The target is a DUF3139 domain-containing protein from the Terrabacteria group.

Target sequence: MKKKIIAPITILCLLTILYNYLRLPDYHITNSMSFSSADTRDTELTVIVYKCWGIDGVIKDIENEHNKINGTPTTLEIKLYYPTYYLHTNSKPFRTTTIEYNKKE

Starting minibinder sequence: SEAAEMKEALRELFGRPRPSGRELRQIIDRFQPKGANREMMEEVARLLERGEPVPPRAPPEHPPDPNDPDDFVFNVNIPPPA

Co-folded model of the target and the binder:
Amino acid sequence: MKKKIIAPITILCLLTILYNYLRLPDYHITNSMSFSSADTRDTELTVIVYKCWGIDGVIKDIENEHNKINGTPTTLEIKLYYPTYYLHTNSKPFRTTTIEYNKKE
Amino acid sequence: SEAAEMKEALRELFGRPRPSGRELRQIIDRFQPKGANREMMEEVARLLERGEPVPPRAPPEHPPDPNDPDDFVFNVNIPPPA
């Protein structure tokens, strides 16, 4: 009878699934697109989110990573997608956040 | 306006998971951008056709004309896949 082998195999599969999930990044920025005029730079980010809890913290991390690499724009629009983004040409973001850096003193 | 149409076409293209270099060349042919925009768009099209990432680029030396609301500089950064 092979029932004694099924339990270890099942446990190994679950541990493999858990291990692979834990190795995923929280998010991935797929592209950064900007349009600059004389006094503005409007930047749009497309971001895949793999780990959905704590979205506000994830948004802050995305902002920091992007602005470190590309500098601070006038306006940053962050479009968040689930990984199903890769499956559909017409995917809609599940959340869009716009950050404005243009402050008057 | 023509600038707004070009921006919208670029937003539609780069909103897709796998933007096509061929479609970018069609945008170039349709709108005939000049100067830094043309140079940038042609380089990006070459990189997309080769399946290569598009590195971040420094801002151009020649800023857009502040008196022309349709004068803009396009830039895109596509990092390697995760």

All complexes here are computed models, so both the structures and the binding outcomes are predictions rather than measurements.

The first design carries F72H and is predicted to bind worse than the starting binder. Position 72 lies in the loop just before the binder's strand, and either ring rests against target F35. Histidine is smaller and more polar, so it probably makes a poorer partner for that phenyl ring. Binder R11 also ends up near the like charge of target K79.

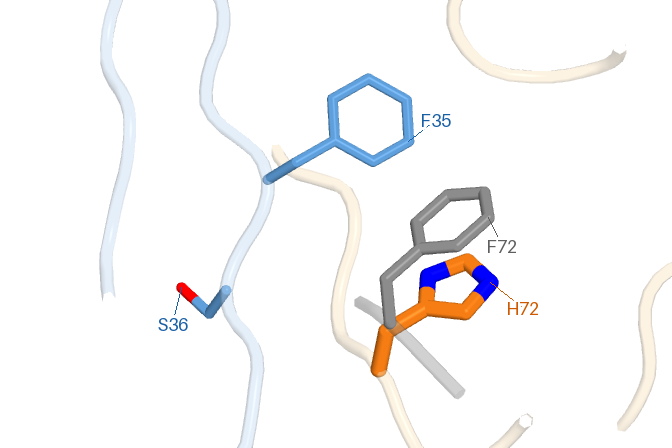
F72H beside target F35 and S36, with the old side chain in gray, the new one in orange and target residues in blue. Dashes in these pictures mark polar contacts in a single prediction; the text counts only contacts that most of the models share.

With E43Q, again made on the starting binder, predicted affinity is about the same. Neither side chain at this site in the third helix keeps hold of the target. Binder P56 loses contact with target I69, and binder P64 with target A38, at no evident cost.

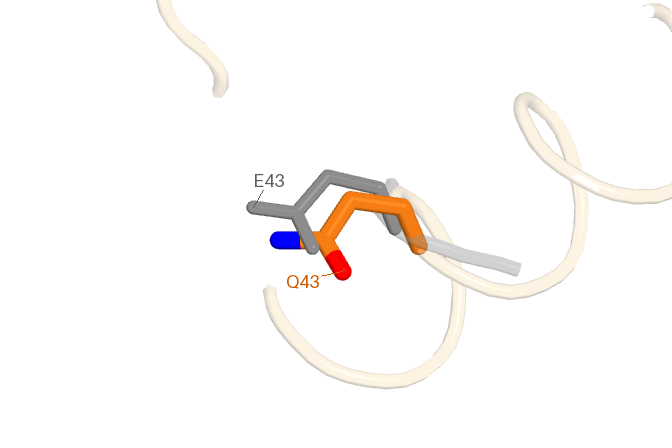
E43Q, with no target residue close enough to draw.

D68N leaves predicted affinity essentially unchanged. This loop residue has no lasting target partner with or without its charge, and the contact between binder P64 and target A38 again drops out.

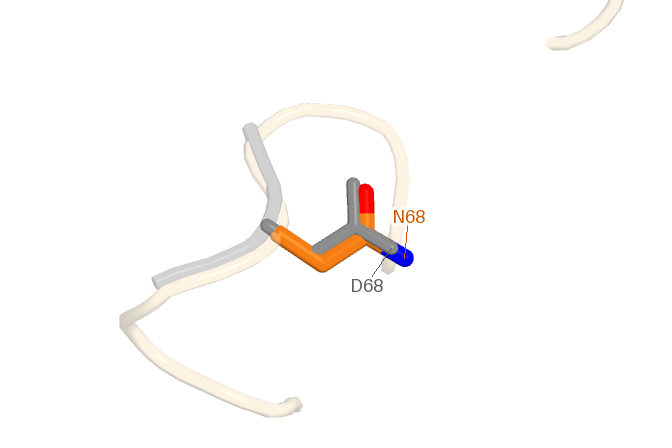
D68N, with no target residue in view.

The R18H design is predicted to bind about as well as the start. In the loop after the first helix, binder R18 donates a hydrogen bond to the backbone of target Y86, whereas histidine only grazes that residue. The bond therefore seems to add little overall.

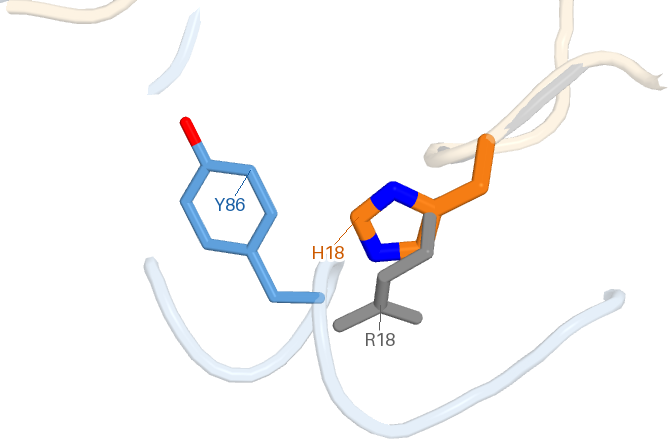
R18H next to target Y86.

D65S makes no real difference to predicted binding. Aspartate and serine in this binder loop both just brush target A38. The peripheral contacts of binder P56 with target I69 and binder P64 with target A38 disappear once more.

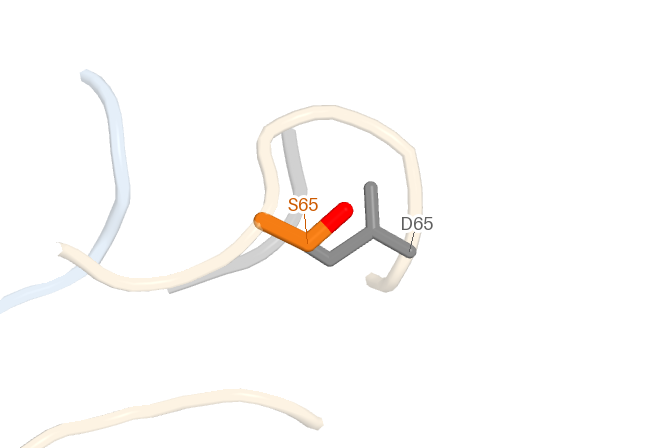
D65S, with no target residue near enough to show.

Predicted affinity holds steady with G15V. At the end of the binder's first helix, both residues form a backbone hydrogen bond to target Y85. A main-chain bond needs no particular side chain, which may explain why valine is tolerated.

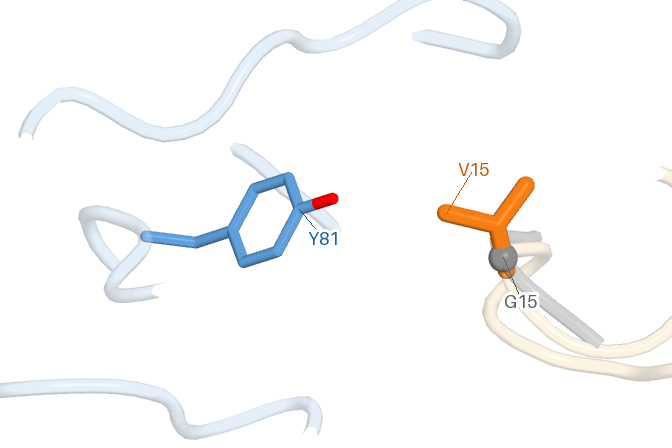
G15V alongside target Y81.

P56A is also predicted to bind much like the starting binder. The loop proline lies against target I69, and alanine gives up that contact, while binder P17 comes away from target Y86. Neither interaction appears essential.

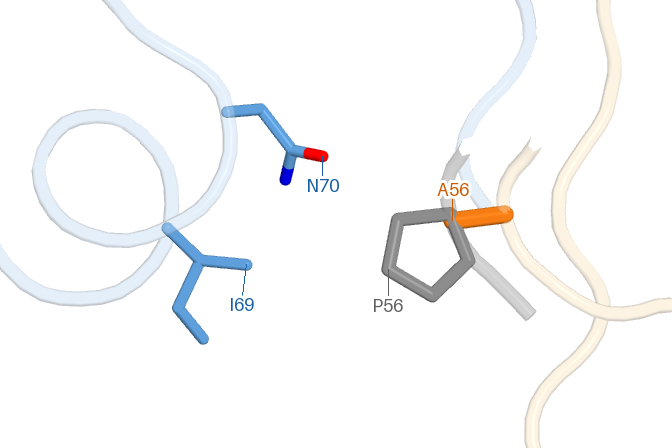
P56A with target I69 and N70.

For A82S, predicted affinity stays level. The binder's C-terminal residue sits against target H28 either way, and the added hydroxyl finds no steady hydrogen bond to the target. Binder P56 and P64 again let go of target I69 and A38, respectively. The starting sequence remains the best design so far.

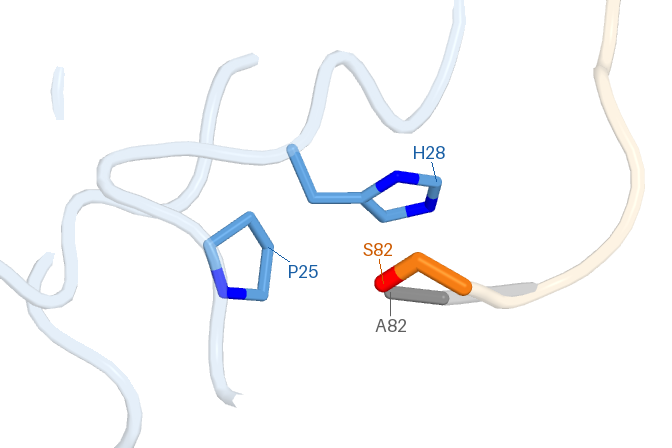
A82S near target P25 and H28.

With R18G, predicted affinity rises. Glycine gives up the hydrogen bond to target Y86, and its neighbors change partners. Binder G15 and R16 lose their backbone bonds to target Y85, and binder P17 leaves target Y86. In exchange, the backbones of binder F14 and G15 bond to target T46, and binder R11 gains a salt bridge to target E77. Histidine also removed the Y86 bond without any gain, so the likely benefit is glycine's small size or backbone freedom, which could let the loop settle against the target's sheet. This becomes the best design so far, and R18G is carried forward.

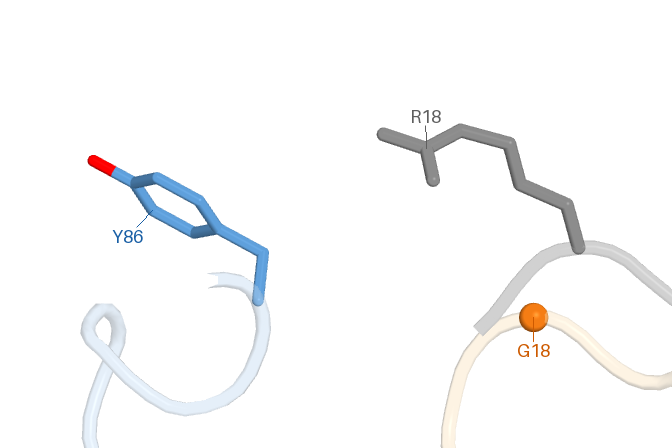
R18G beside target Y86.

Adding R11H gives a design predicted to bind more weakly than R18G alone. From the first helix, arginine lies across target M33, F35 and E44 and forms salt bridges with E44 and E77. Histidine still touches M33 and hydrogen-bonds to E44, but loses F35 and both salt bridges, and binder G15 loses its bond to target T46. A short, mostly neutral ring apparently cannot replace arginine's reach and charge.

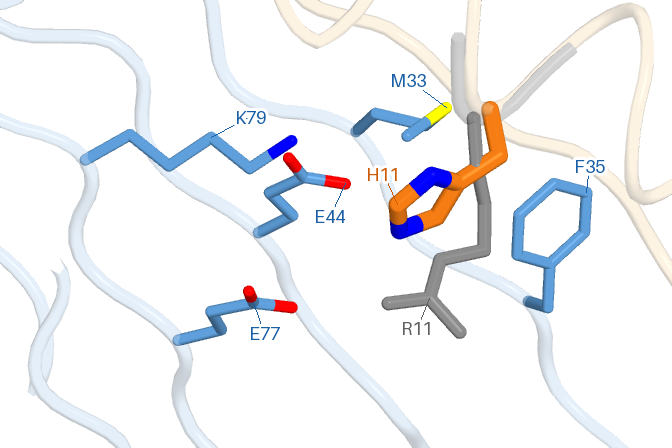
R11H among target M33, F35, E44, E77 and K79.

R16T is predicted to bind on a par with the best design so far and is not kept. This loop position now bonds to target N31 through its backbone, and threonine does the same, so the arginine side chain seems dispensable here.

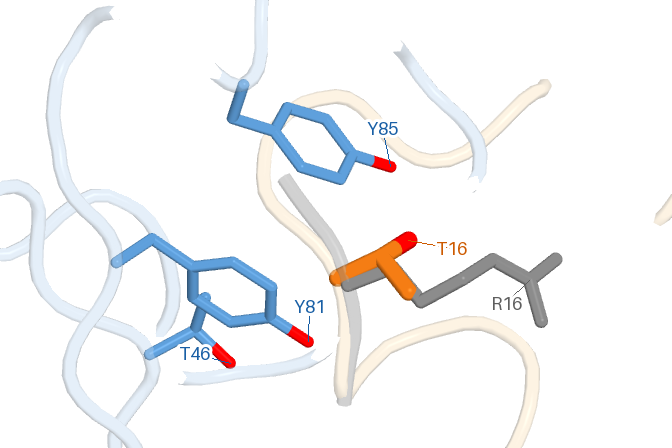
R16T with target T46, Y81 and Y85.

Predicted affinity falls with P17A. In the R18G background, this loop proline nestles among target T46, Y81 and Y85. Alanine keeps only Y85, to which it and binder R16 make backbone hydrogen bonds. Binder P79 picks up target T30, but the bonds from binder F14 and G15 to target T46 vanish, as does the bridge from binder R11 to target E77. Much of the R18G rearrangement is undone, suggesting that the rigid proline ring holds the loop in place.

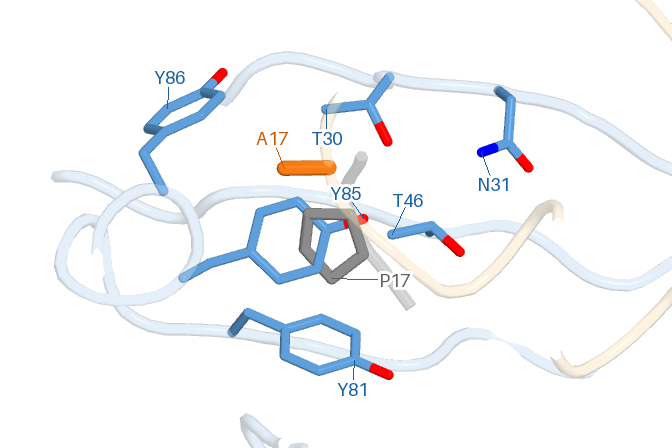
P17A among target T30, N31, T46, Y81, Y85 and Y86.

P17W is likewise predicted to bind worse than the best design so far. Tryptophan trades proline's partners for target I48, P83 and T84. Binder R11, G15 and R16 lose their polar links to target E77, T46 and N31, respectively. The indole is probably too large for proline's niche, and its new contacts do not seem to repay the disruption.

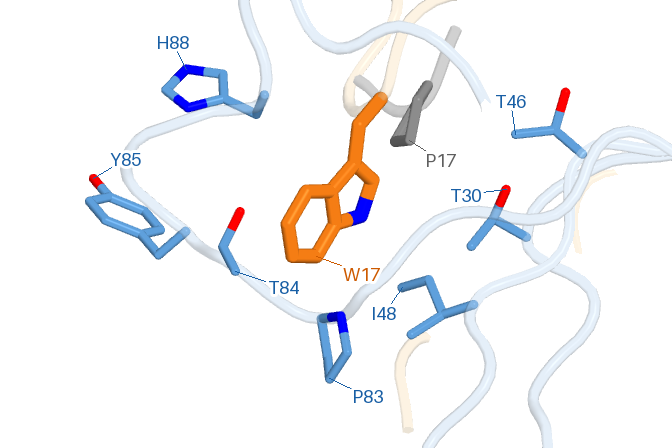
P17W with target residues including T46, I48, P83, T84 and Y85.

The I78L design has lower predicted affinity. Just past the binder's strand, isoleucine only skims target T30 and N31, while leucine settles against N31. No other contact is lost, so the contacts do not explain the decline.

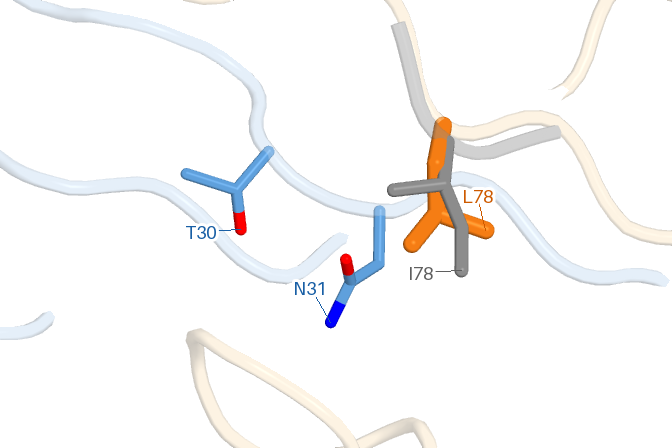
I78L beside target T30 and N31.

F14L is predicted to weaken binding. Near the end of the first helix, leucine preserves the contact with target M33 and the backbone bond to target N31. Its backbone no longer bonds to target T46, however, and binder G15 loses a bond to target Y81. The larger aromatic ring may help position the helix end for these interactions.

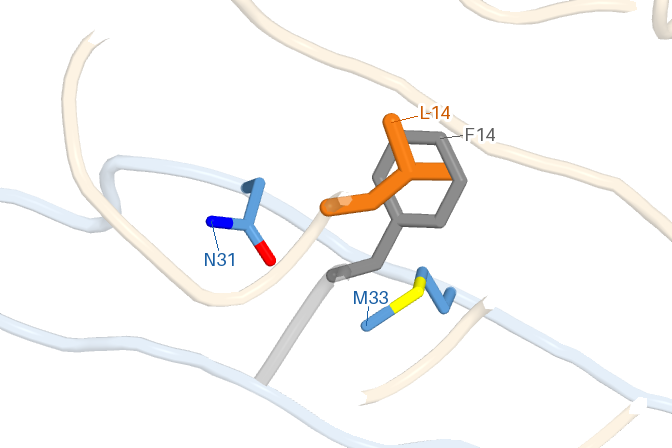
F14L next to target N31 and M33.

The F74L design is predicted to bind more tightly than R18G alone. On the binder's strand, leucine meets target M33 and F35, just as phenylalanine does. Binder L10 now reaches target M33 as well, although binder G15 loses its bond to target T46. Plausibly, the smaller hydrophobic side chain lets helix and strand close more snugly around the methionine. R18G/F74L is now the best design so far and the background for further mutations.

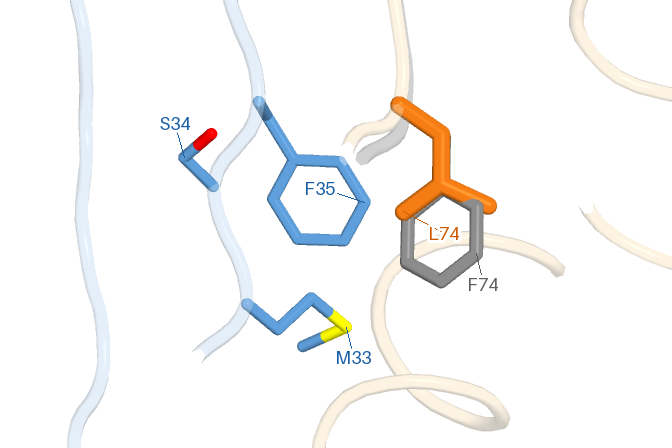
F74L against target M33, S34 and F35.

Predicted affinity is lower when I78H is added. In place of isoleucine's glancing contacts, histidine hydrogen-bonds to target N31 and the backbone of target T30, and binder P17 gains contact with target Y86. These gains do not account for the result. One possibility is that the new bonds fail to repay the cost of stripping water from the polar groups.

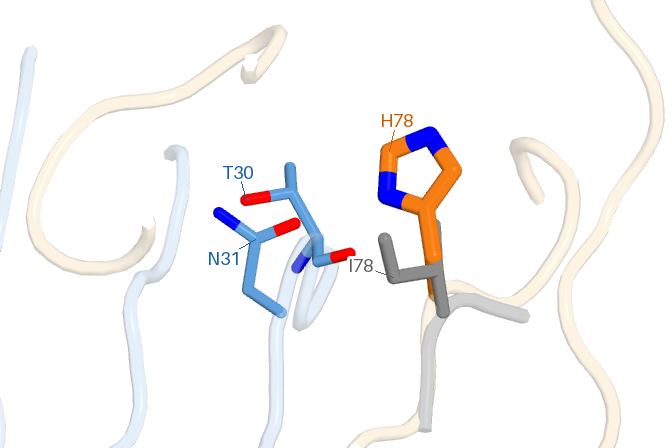
I78H with target T30 and N31.

P64F leaves predicted affinity about where it is and is not retained. The loop proline touches target S37, whereas phenylalanine spreads over target S36, S37 and A38. Meanwhile, binder P66 leaves target A38 and binder R11 leaves target M33, so gains and losses may cancel.

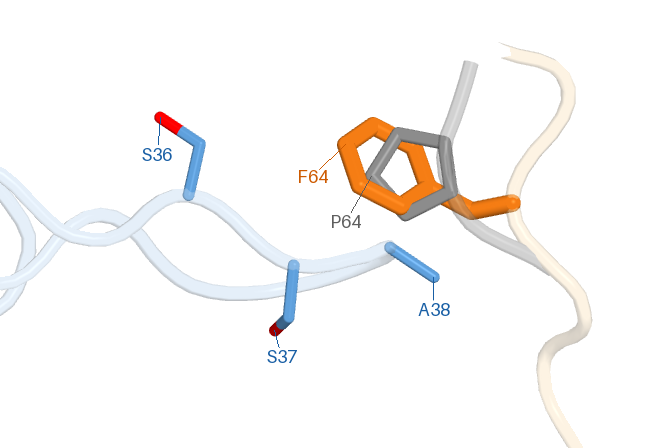
P64F alongside target S36, S37 and A38.

The best design overall is R18G/F74L, which is predicted to bind far better than the starting binder and has a confidently modeled interface.

Final sequence: SEAAEMKEALRELFGRPGPSGRELRQIIDRFQPKGANREMMEEVARLLERGEPVPPRAPPEHPPDPNDPDDFVLNVNIPPPA

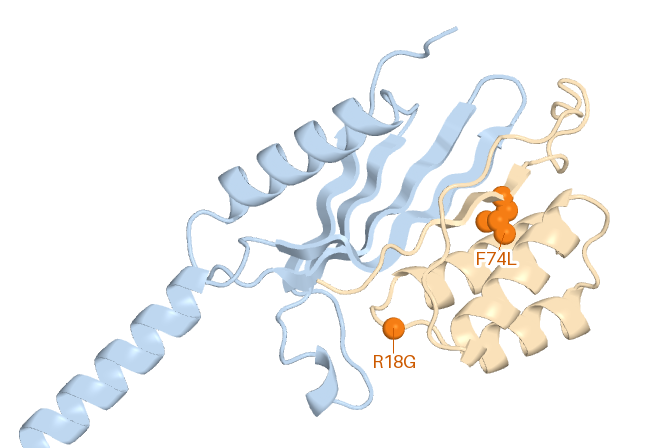
The whole final complex, with the target in pale blue, the binder in pale orange and the R18G/F74L sites as orange spheres.

The predictions favor a binder that pairs a strand with the target's sheet and covers target M33 and F35 with hydrophobic side chains. Binder V73, N75 and N77 supply the backbone pairing to target S36, S34 and S32, while binder K7, L10, R11, F14, F72, L74 and V76 surround the hydrophobic patch. Fit seems to matter more than bulk: leucine is preferred to phenylalanine at binder position 74, but phenylalanine is preferred to leucine at 14 and to histidine at 72. Arginine is favored over histidine at 11, perhaps as much for reach as for charge, since its salt bridges are not among the final model's steady contacts.

After the binder's first helix, the models favor proline at 17 and glycine at 18, with nearby backbone groups bonding to target N31, T46 and Y81. They argue against replacing binder P17 with alanine or tryptophan, or binder I78 with leucine or histidine, even where new contacts appear. The mutations tried at binder positions 43, 56, 64, 65, 68 and 82, at or beyond the edge of the interface, offer no clear predicted gain.